A binder for this site on Endonuclease V from Frankliniella fusca had to solve a mixed chemical problem. The surface combined hydrophobic side chains, which favor burial, with loops and strands whose polar backbone groups need hydrogen-bond partners once water is displaced.

Target sequence: MADSNIVIVLLALSCSEGRRIQSFAGPYIVVPKKLYDCESYDSEKLAWTYKARATHYKPTQPLDPIRFTGNITGRALINDSSQVSFKLDIRSNNQWKHNALVLNFVKGTGCTTLFKAAPFVADFMGYLYSPIPCAMKPGFFAFRDMPVQIQFRNVPAFPYGEYRTHFEVKDYGGAYPLFCSSGEAMVIPKP

Starting binder sequence: MNVEIDFNPFKEIFEEKIEQLEEEVKKSKGKHGEKEVERLEKMKKRNERQMQQFYEALEDIFEDQ

This is the structural model for those sequences.
């Protein structure tokens, strides 16, 4: 009888609550979705290789940390003479908008700036990371069910959305990277 | 400073989202929703502040280099 009217009223109330007009940016968490090889390079020829998978994010348990399992192997030193670049594309109108953020750490501080801006990277490096002098040292590090909080230092607000990431490290002046990683992630409001 | 930063796509997307909020404010004025219009205006202002906070935070990370 009135069940259809009740549903219509409830839908109207949900729309009028402003949940569809949420903040575009603010306190956040990062939910990794995919991790894949960089298309531009043969991943087997990179000096640094890795495998990683993440646990599924559970919206009903937002305080349960995302955990990572995998390993990283390096055959070359990465330090402050290395070049680091980071690029984000953002999903808008069912398309990737390219180069929403482009960071290039051109000279003298690449390793230091990376770990300063993204301290969570140290968790994936384990004992291969040395802070002073800054280095990612050759070797092997494995992790299993390792909780990692992906937070950028001193960035209290971030635009929410779906992102595609690209990260490279190469020797200064080098044409081929030492390390390359691509992926997709969501940035969502902090619970 | 040896860092190059480009915010143009974020600025374009942010401006588009602000225009969408402005359209919603206009629609709400026709629905006797003065409280809803006020709420939407506050949400727009909060979004503008938070985007500015994001831009400033990224610039600060790299100005110390």
């Amino acid at each position: 009888m009135a069940d259809s009217n009740i549903v219509i009223v409830l839908l109207a109330l949900s729309c009028s609550e402003g949940r569809r007009i949420q903040s575009f940016a603010g306190p956040y968490i990062v939910v990794p979705k995919k991790l894949y090889d960089c298309e531009s390079y043969d991943s087997e020829k990179l000096a640094w290789t890795y495998k990683a998978r993440a646990t599924h994010y559970k919206p009903t348990q937002p305080l349960d940390p995302i955990r990572f399992t995998g390993n990283i192997t390096g055959r070359a030193l990465i330090n402050d003479s290395s070049q680091v670049s980071f690029k984000l594309d953002i999903r808008s109108n069912n398309q990737w908008k390219h180069n929403a953020l482009v960071l290039n750490f051109v000279k003298g501080t690449g390793c230091t700036t990376l770990f300063k801006a993204a301290p969570f990277v140290a968790d994936f490096m384990g004992y291969l990371y040395s802070p002073i002098p800054c280095a990612m040292k050759p070797g092997f590090f494995a992790f299993r069910d390792m909780p990692v909080q992906i937070q950028f230092r001193n960035v209290p607000a971030f635009p929410y959305g779906e992102y595609r990431t690209h990260f490279e490290v190469k020797d200064y002046g080098g044409a081929y990277p030492l390390f390359c990683s691509s992926g997709e992630a969501m940035v969502i409001p902090k619970p | 400073m040896n860092v190059e930063i480009d915010f143009n796509p974020f600025k374009e997307i942010f401006e588009e989202k602000i225009e969408q909020l402005e359209e919603e404010v206009k629609k709400s004025k026709g629905k006797h929703g003065e409280k809803e219009v006020e709420r939407l205006e506050k949400m727009k202002k909060r979004n503008e502040r938070q985007m500015q906070q994001f831009y400033e935070a990224l610039e600060d990370i790299f100005e110390d280099q």

The starting minibinder had 65 residues, with a short strand and two helices facing the target. All structures and outcomes here were computed, and none was confirmed by experiment.

## Design 1: R46Q+I61V

Both substitutions lay in the binder's second helix. R46 had hydrogen-bonded to target S23, while I61 only grazed target K116, A117, R153 and V155. In the prediction, R46Q+I61V appeared to have no effect on binding. Q46 found no lasting partner, V61 rested against target A117, and binder Q65 lost its hold on target T113. The arginine's hydrogen bond seemed dispensable, but the starting design stayed in place.

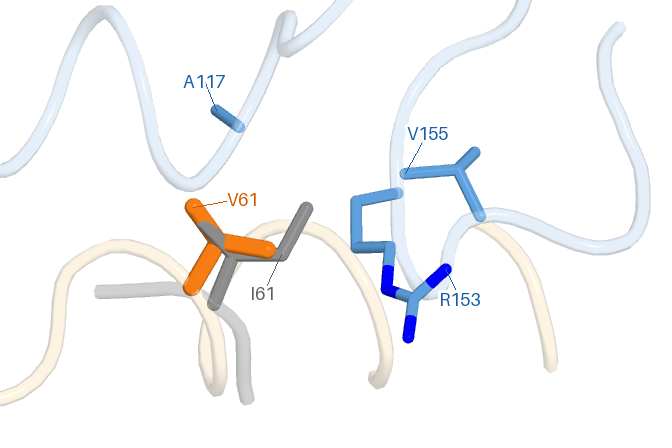
I61V beside target A117, R153 and V155, with the old side chain gray, the new one orange and target residues blue. Each close-up shows one of several predicted models, with close polar atoms joined by dashes; only those that persist from model to model count as bonds in the text.

## Design 2: I5V

I5, on the binder's strand, had leaned against target L103. With I5V, the binder was predicted to perform like the best design so far. Valine, one carbon shorter, only brushed target L101, V102 and L103, suggesting that close packing here was not essential. The substitution was not kept.

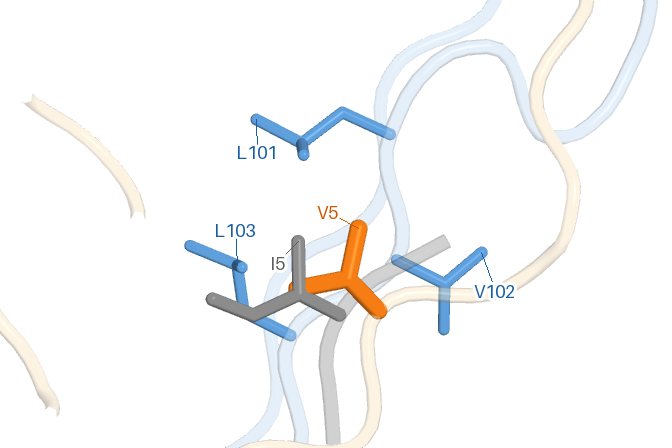
I5V with target L101, V102 and L103.

## Design 3: N47Y

N47, in the binder's second helix, had touched target S23 and F24 and hydrogen-bonded to the F24 backbone. Owing to N47Y, the modelled complex weakened, and the binder could not be placed reliably. A rigid aromatic ring probably fitted poorly where a small amide had approached the backbone. Asparagine was retained.

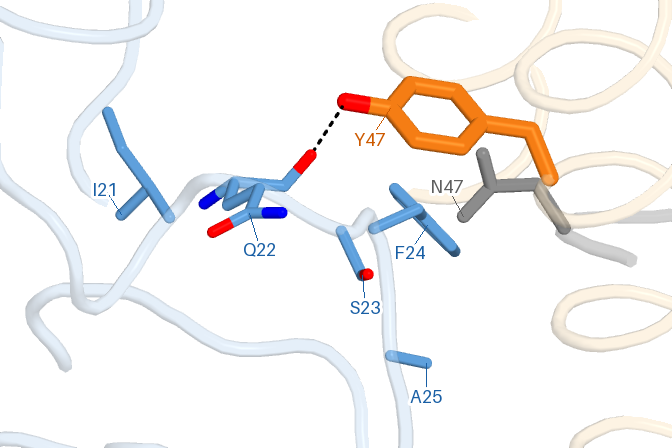
N47Y with the target loop from I21 to A25.

## Design 4: M51S+F54G

On the same helix, M51 had contacted target A25 and P159, and F54 had nestled among target V155, A157, F158 and P159. In simulations, the M51S+F54G variant was predicted to bind less favorably than the best design so far, with no trustworthy arrangement of the complex. The pair removed much hydrophobic surface, and glycine may also have loosened the helix, though the two effects could not be separated. Both were discarded.

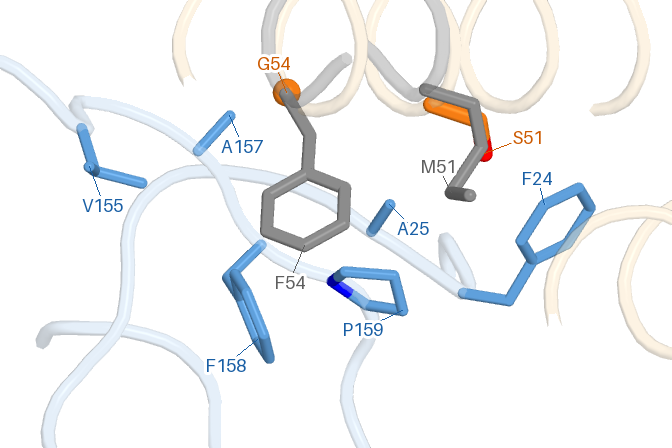
M51S+F54G with target F24, A25, V155, A157, F158 and P159.

## Design 5: D6N

D6, on the binder's strand, had only skimmed target N99 through V102. D6N appeared to leave predicted binding unchanged. The new amide hydrogen-bonded to the backbone of target N99, while binder V3 slipped away from target F105. An exposed hydrogen bond often gains little, since it replaces one with water. D6 remained.

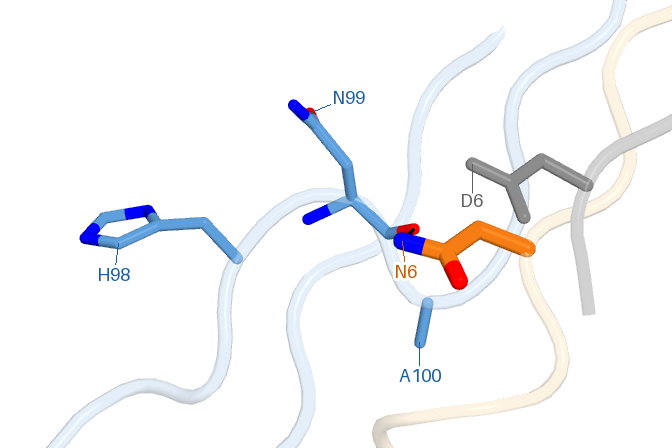
D6N with target H98, N99 and A100.

## Design 6: K17Y

K17, in the binder's first helix, had lain against target F24. With K17Y, the binder was predicted to outperform the best design so far by a wide margin. Tyrosine contacted target I21, S23 and F24 and hydrogen-bonded to the backbone of Q22, while binder N47 gained a bond to the target's A25 backbone. A ring tipped with a hydroxyl plausibly suited this loop by covering its hydrophobic side chains and satisfying its backbone together. This became the best design so far.

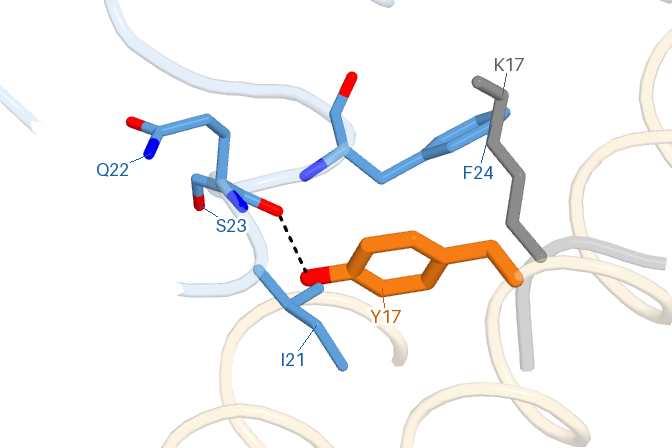
K17Y with target I21, Q22, S23 and F24.

## Design 7: R39Q+F62Y

In the binder's second helix, R39 had sat near the like charge of target R20, and F62 had touched target L103, F105 and T113. With R39Q+F62Y, the computed complex weakened. Q39 made no persistent contact. Y62 kept target L103 and bonded to the V102 backbone, but lost F105 and T113. That lost packing may have outweighed any relief of repulsion, although neither substitution was tested alone. The pair was dropped.

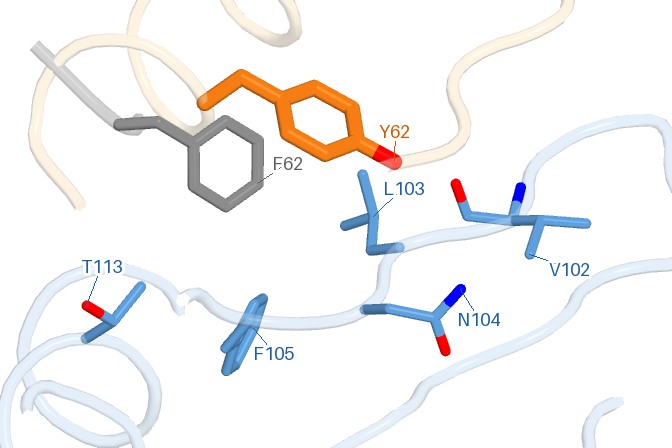
F62Y with target V102, L103, N104, F105 and T113.

## Design 8: I61L

I61, near the end of the binder's second helix, had by now settled against target A117. In simulations, the I61L variant was predicted to bind as favorably as the best design so far. Leucine kept that contact and also reached target R153. Together with the earlier valine, this suggested a peripheral position tolerant of different aliphatic shapes. Isoleucine stayed.

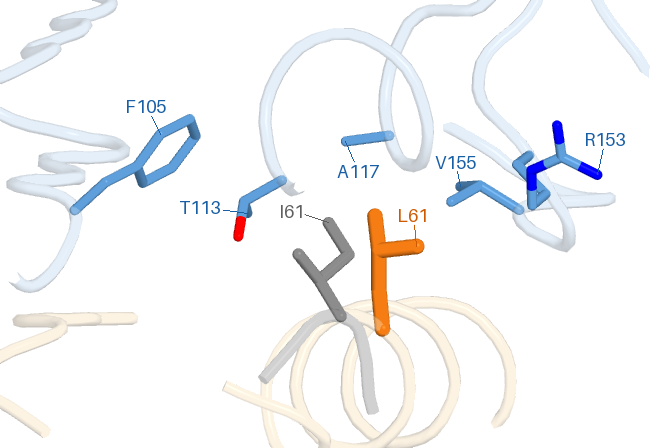
I61L with target F105, T113, A117, R153 and V155.

## Design 9: N47F+A57V

Binder N47 had been hydrogen-bonding to target S23 and the backbone of F24 and A25, and A57, further along the helix, had touched target V155. N47F+A57V appeared to impair predicted binding severely, leaving the binder's position uncertain. Phenylalanine could not supply those bonds, and the result echoed N47Y, though crowding by valine might have contributed. Neither substitution was carried forward.

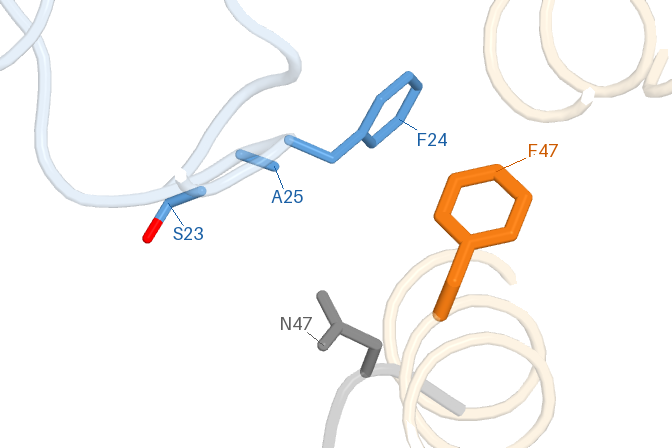
N47F with target S23, F24 and A25.

## Design 10: N47Q

This substitution lengthened binder residue 47, the partner of target S23, F24 and A25, by one methylene. With N47Q, the binder was predicted to outperform the best design so far. Glutamine kept the backbone hydrogen bonds but lost the one to S23. Elsewhere, binder F7 reached target L101 and binder F54 regained target A157. The longer amide may have let the binder settle differently, but its own contacts did not explain the gain. N47Q joined K17Y in the best design so far.

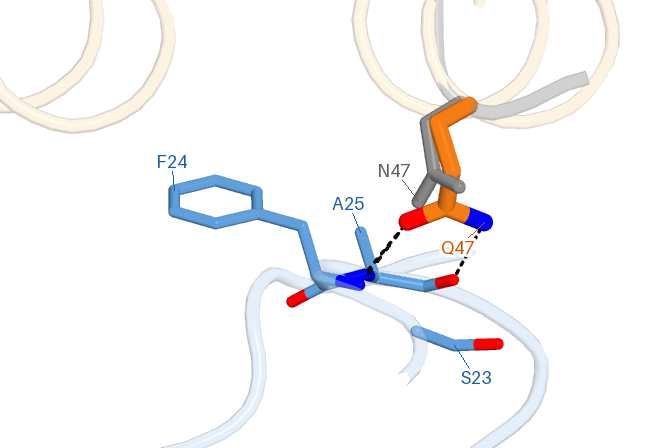
N47Q with target S23, F24 and A25.

## Design 11: Y17V+L58S

Binder Y17 had covered target I21 and F24 and bonded to the Q22 backbone, while L58, in the second helix, had met target L101. Owing to Y17V+L58S, the modelled complex weakened greatly, and no dependable placement emerged. Valine lacked tyrosine's reach and hydroxyl, and serine removed a hydrophobic contact, so either or both could have been responsible. Y17 and L58 were retained.

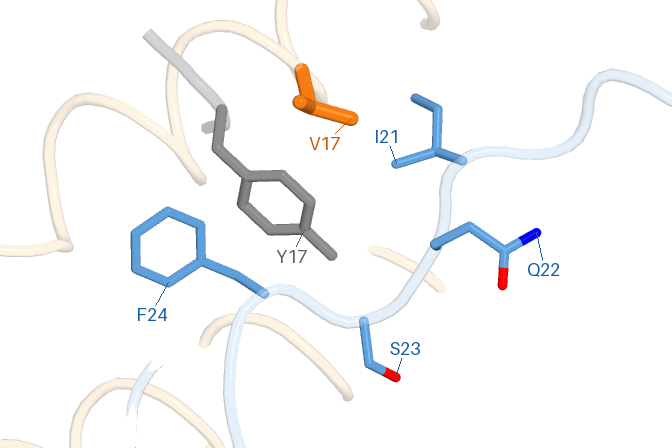
Y17V, laid onto the earlier design's pose, with target I21, Q22, S23 and F24.

## Design 12: M51W

M51, in the binder's second helix, had bridged target F24 and P159. In simulations, the M51W variant was predicted to bind far less favorably than the best design so far, and it was set aside. Tryptophan touched F24 but lost P159, and binder F62 parted from target T113. Considered alongside M51S+F54G, this suggested a space suited to a flexible hydrophobic chain of moderate size.

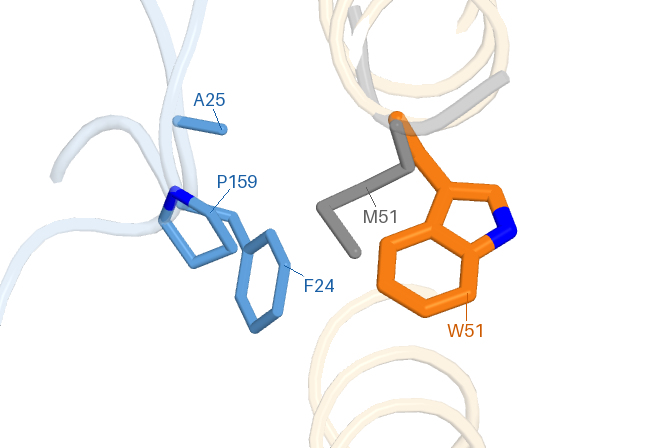
M51W with target F24, A25 and P159.

## Design 13: I5L+F10L

Binder I5 had touched target L103, and F10, in the first helix, had contacted target A100, L101, P159 and Y163. I5L+F10L appeared to improve predicted binding. L5 kept L103, whereas L10 kept only A100 and P159. Meanwhile, binder M51 picked up target A25, and binder F54 picked up target V155. A smaller residue 10 perhaps let the second helix seat better, but neither substitution could be credited alone. Both entered the best design so far.

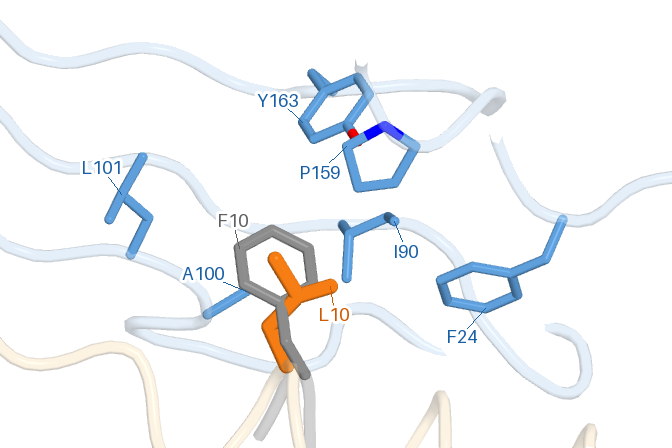
F10L with target F24, I90, A100, L101, P159 and Y163.

## Design 14: Q47E

Binder Q47 had lain along target S23 and F24, bonding to the backbone of F24 and A25. With Q47E, the binder was predicted to perform like the best design so far. Glutamate preserved those interactions and added a hydrogen bond to S23. Length and the ability to accept hydrogen bonds therefore seemed to matter more than charge. Glutamine was kept.

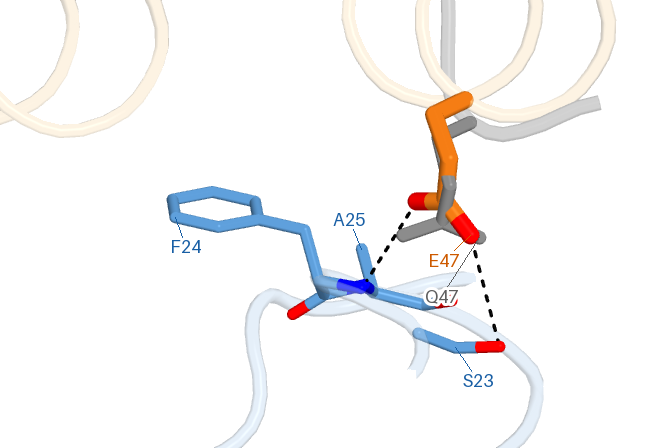
Q47E with target S23, F24 and A25.

## Design 15: P9V+R39Y

P9, early in the binder's first helix, had touched target A100, and binder R39 had rested against target R20 despite their like charges. With P9V+R39Y, the modelled complex held about as well as before. V9 contacted target N99 and A100, while Y39 hardly reached R20. Removing the apparent repulsion again brought no evident benefit, and the pair was not adopted.

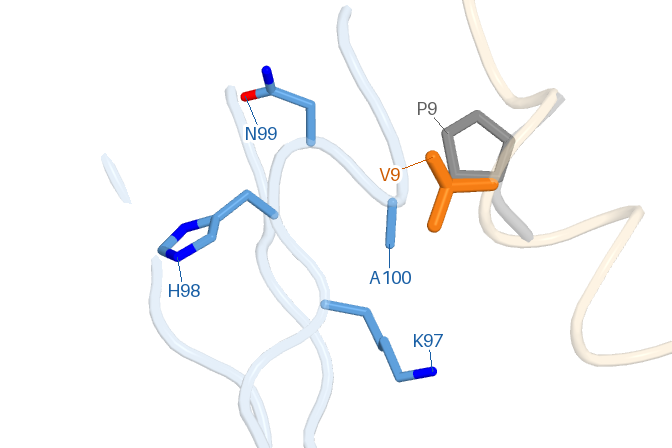
P9V with target K97, H98, N99 and A100.

## What the target wanted from a binder

The best design overall was design 13, carrying I5L+F10L+K17Y+N47Q. It had a confidently modelled interface and was predicted to bind far better than the start.

Final binder sequence: MNVELDFNPLKEIFEEYIEQLEEEVKKSKGKHGEKEVERLEKMKKRQERQMQQFYEALEDIFEDQ

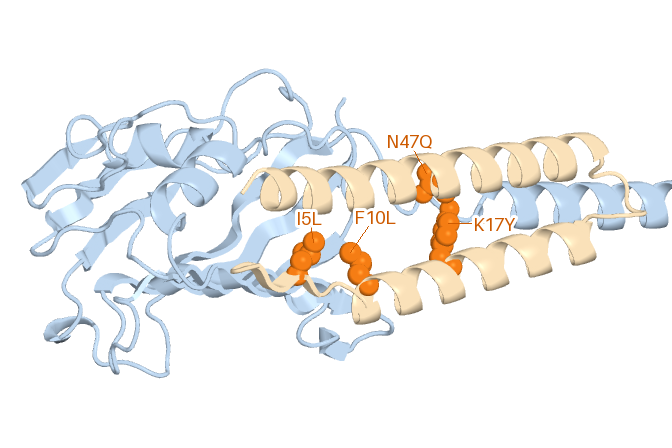
The final complex, with the target pale blue, the binder pale orange and side chains that differ from the start shown as orange spheres.

At the target's I21 to A25 loop, the predictions favored side chains that combined packing with backbone hydrogen bonds: tyrosine at binder position 17, and glutamine or glutamate at 47. Both designs with an aromatic residue at 47 fared worse.

For the hydrophobic surface around target L101, L103, F105, V155 and P159, the predictions favored keeping binder M51, F54, L58 and F62, although the evidence for the last three came from paired substitutions. Leucines at binder positions 5 and 10 were favored as a pair, beside backbone hydrogen bonds from binder E4 and D6 to target N104 and V102. Binder positions 6, 9, 39, 46 and 61 seemed more permissive.

The predictions argued against tryptophan at binder position 51, against shrinking the central hydrophobic residues to serine or glycine, and against assuming that an extra hydrogen bond would strengthen the complex.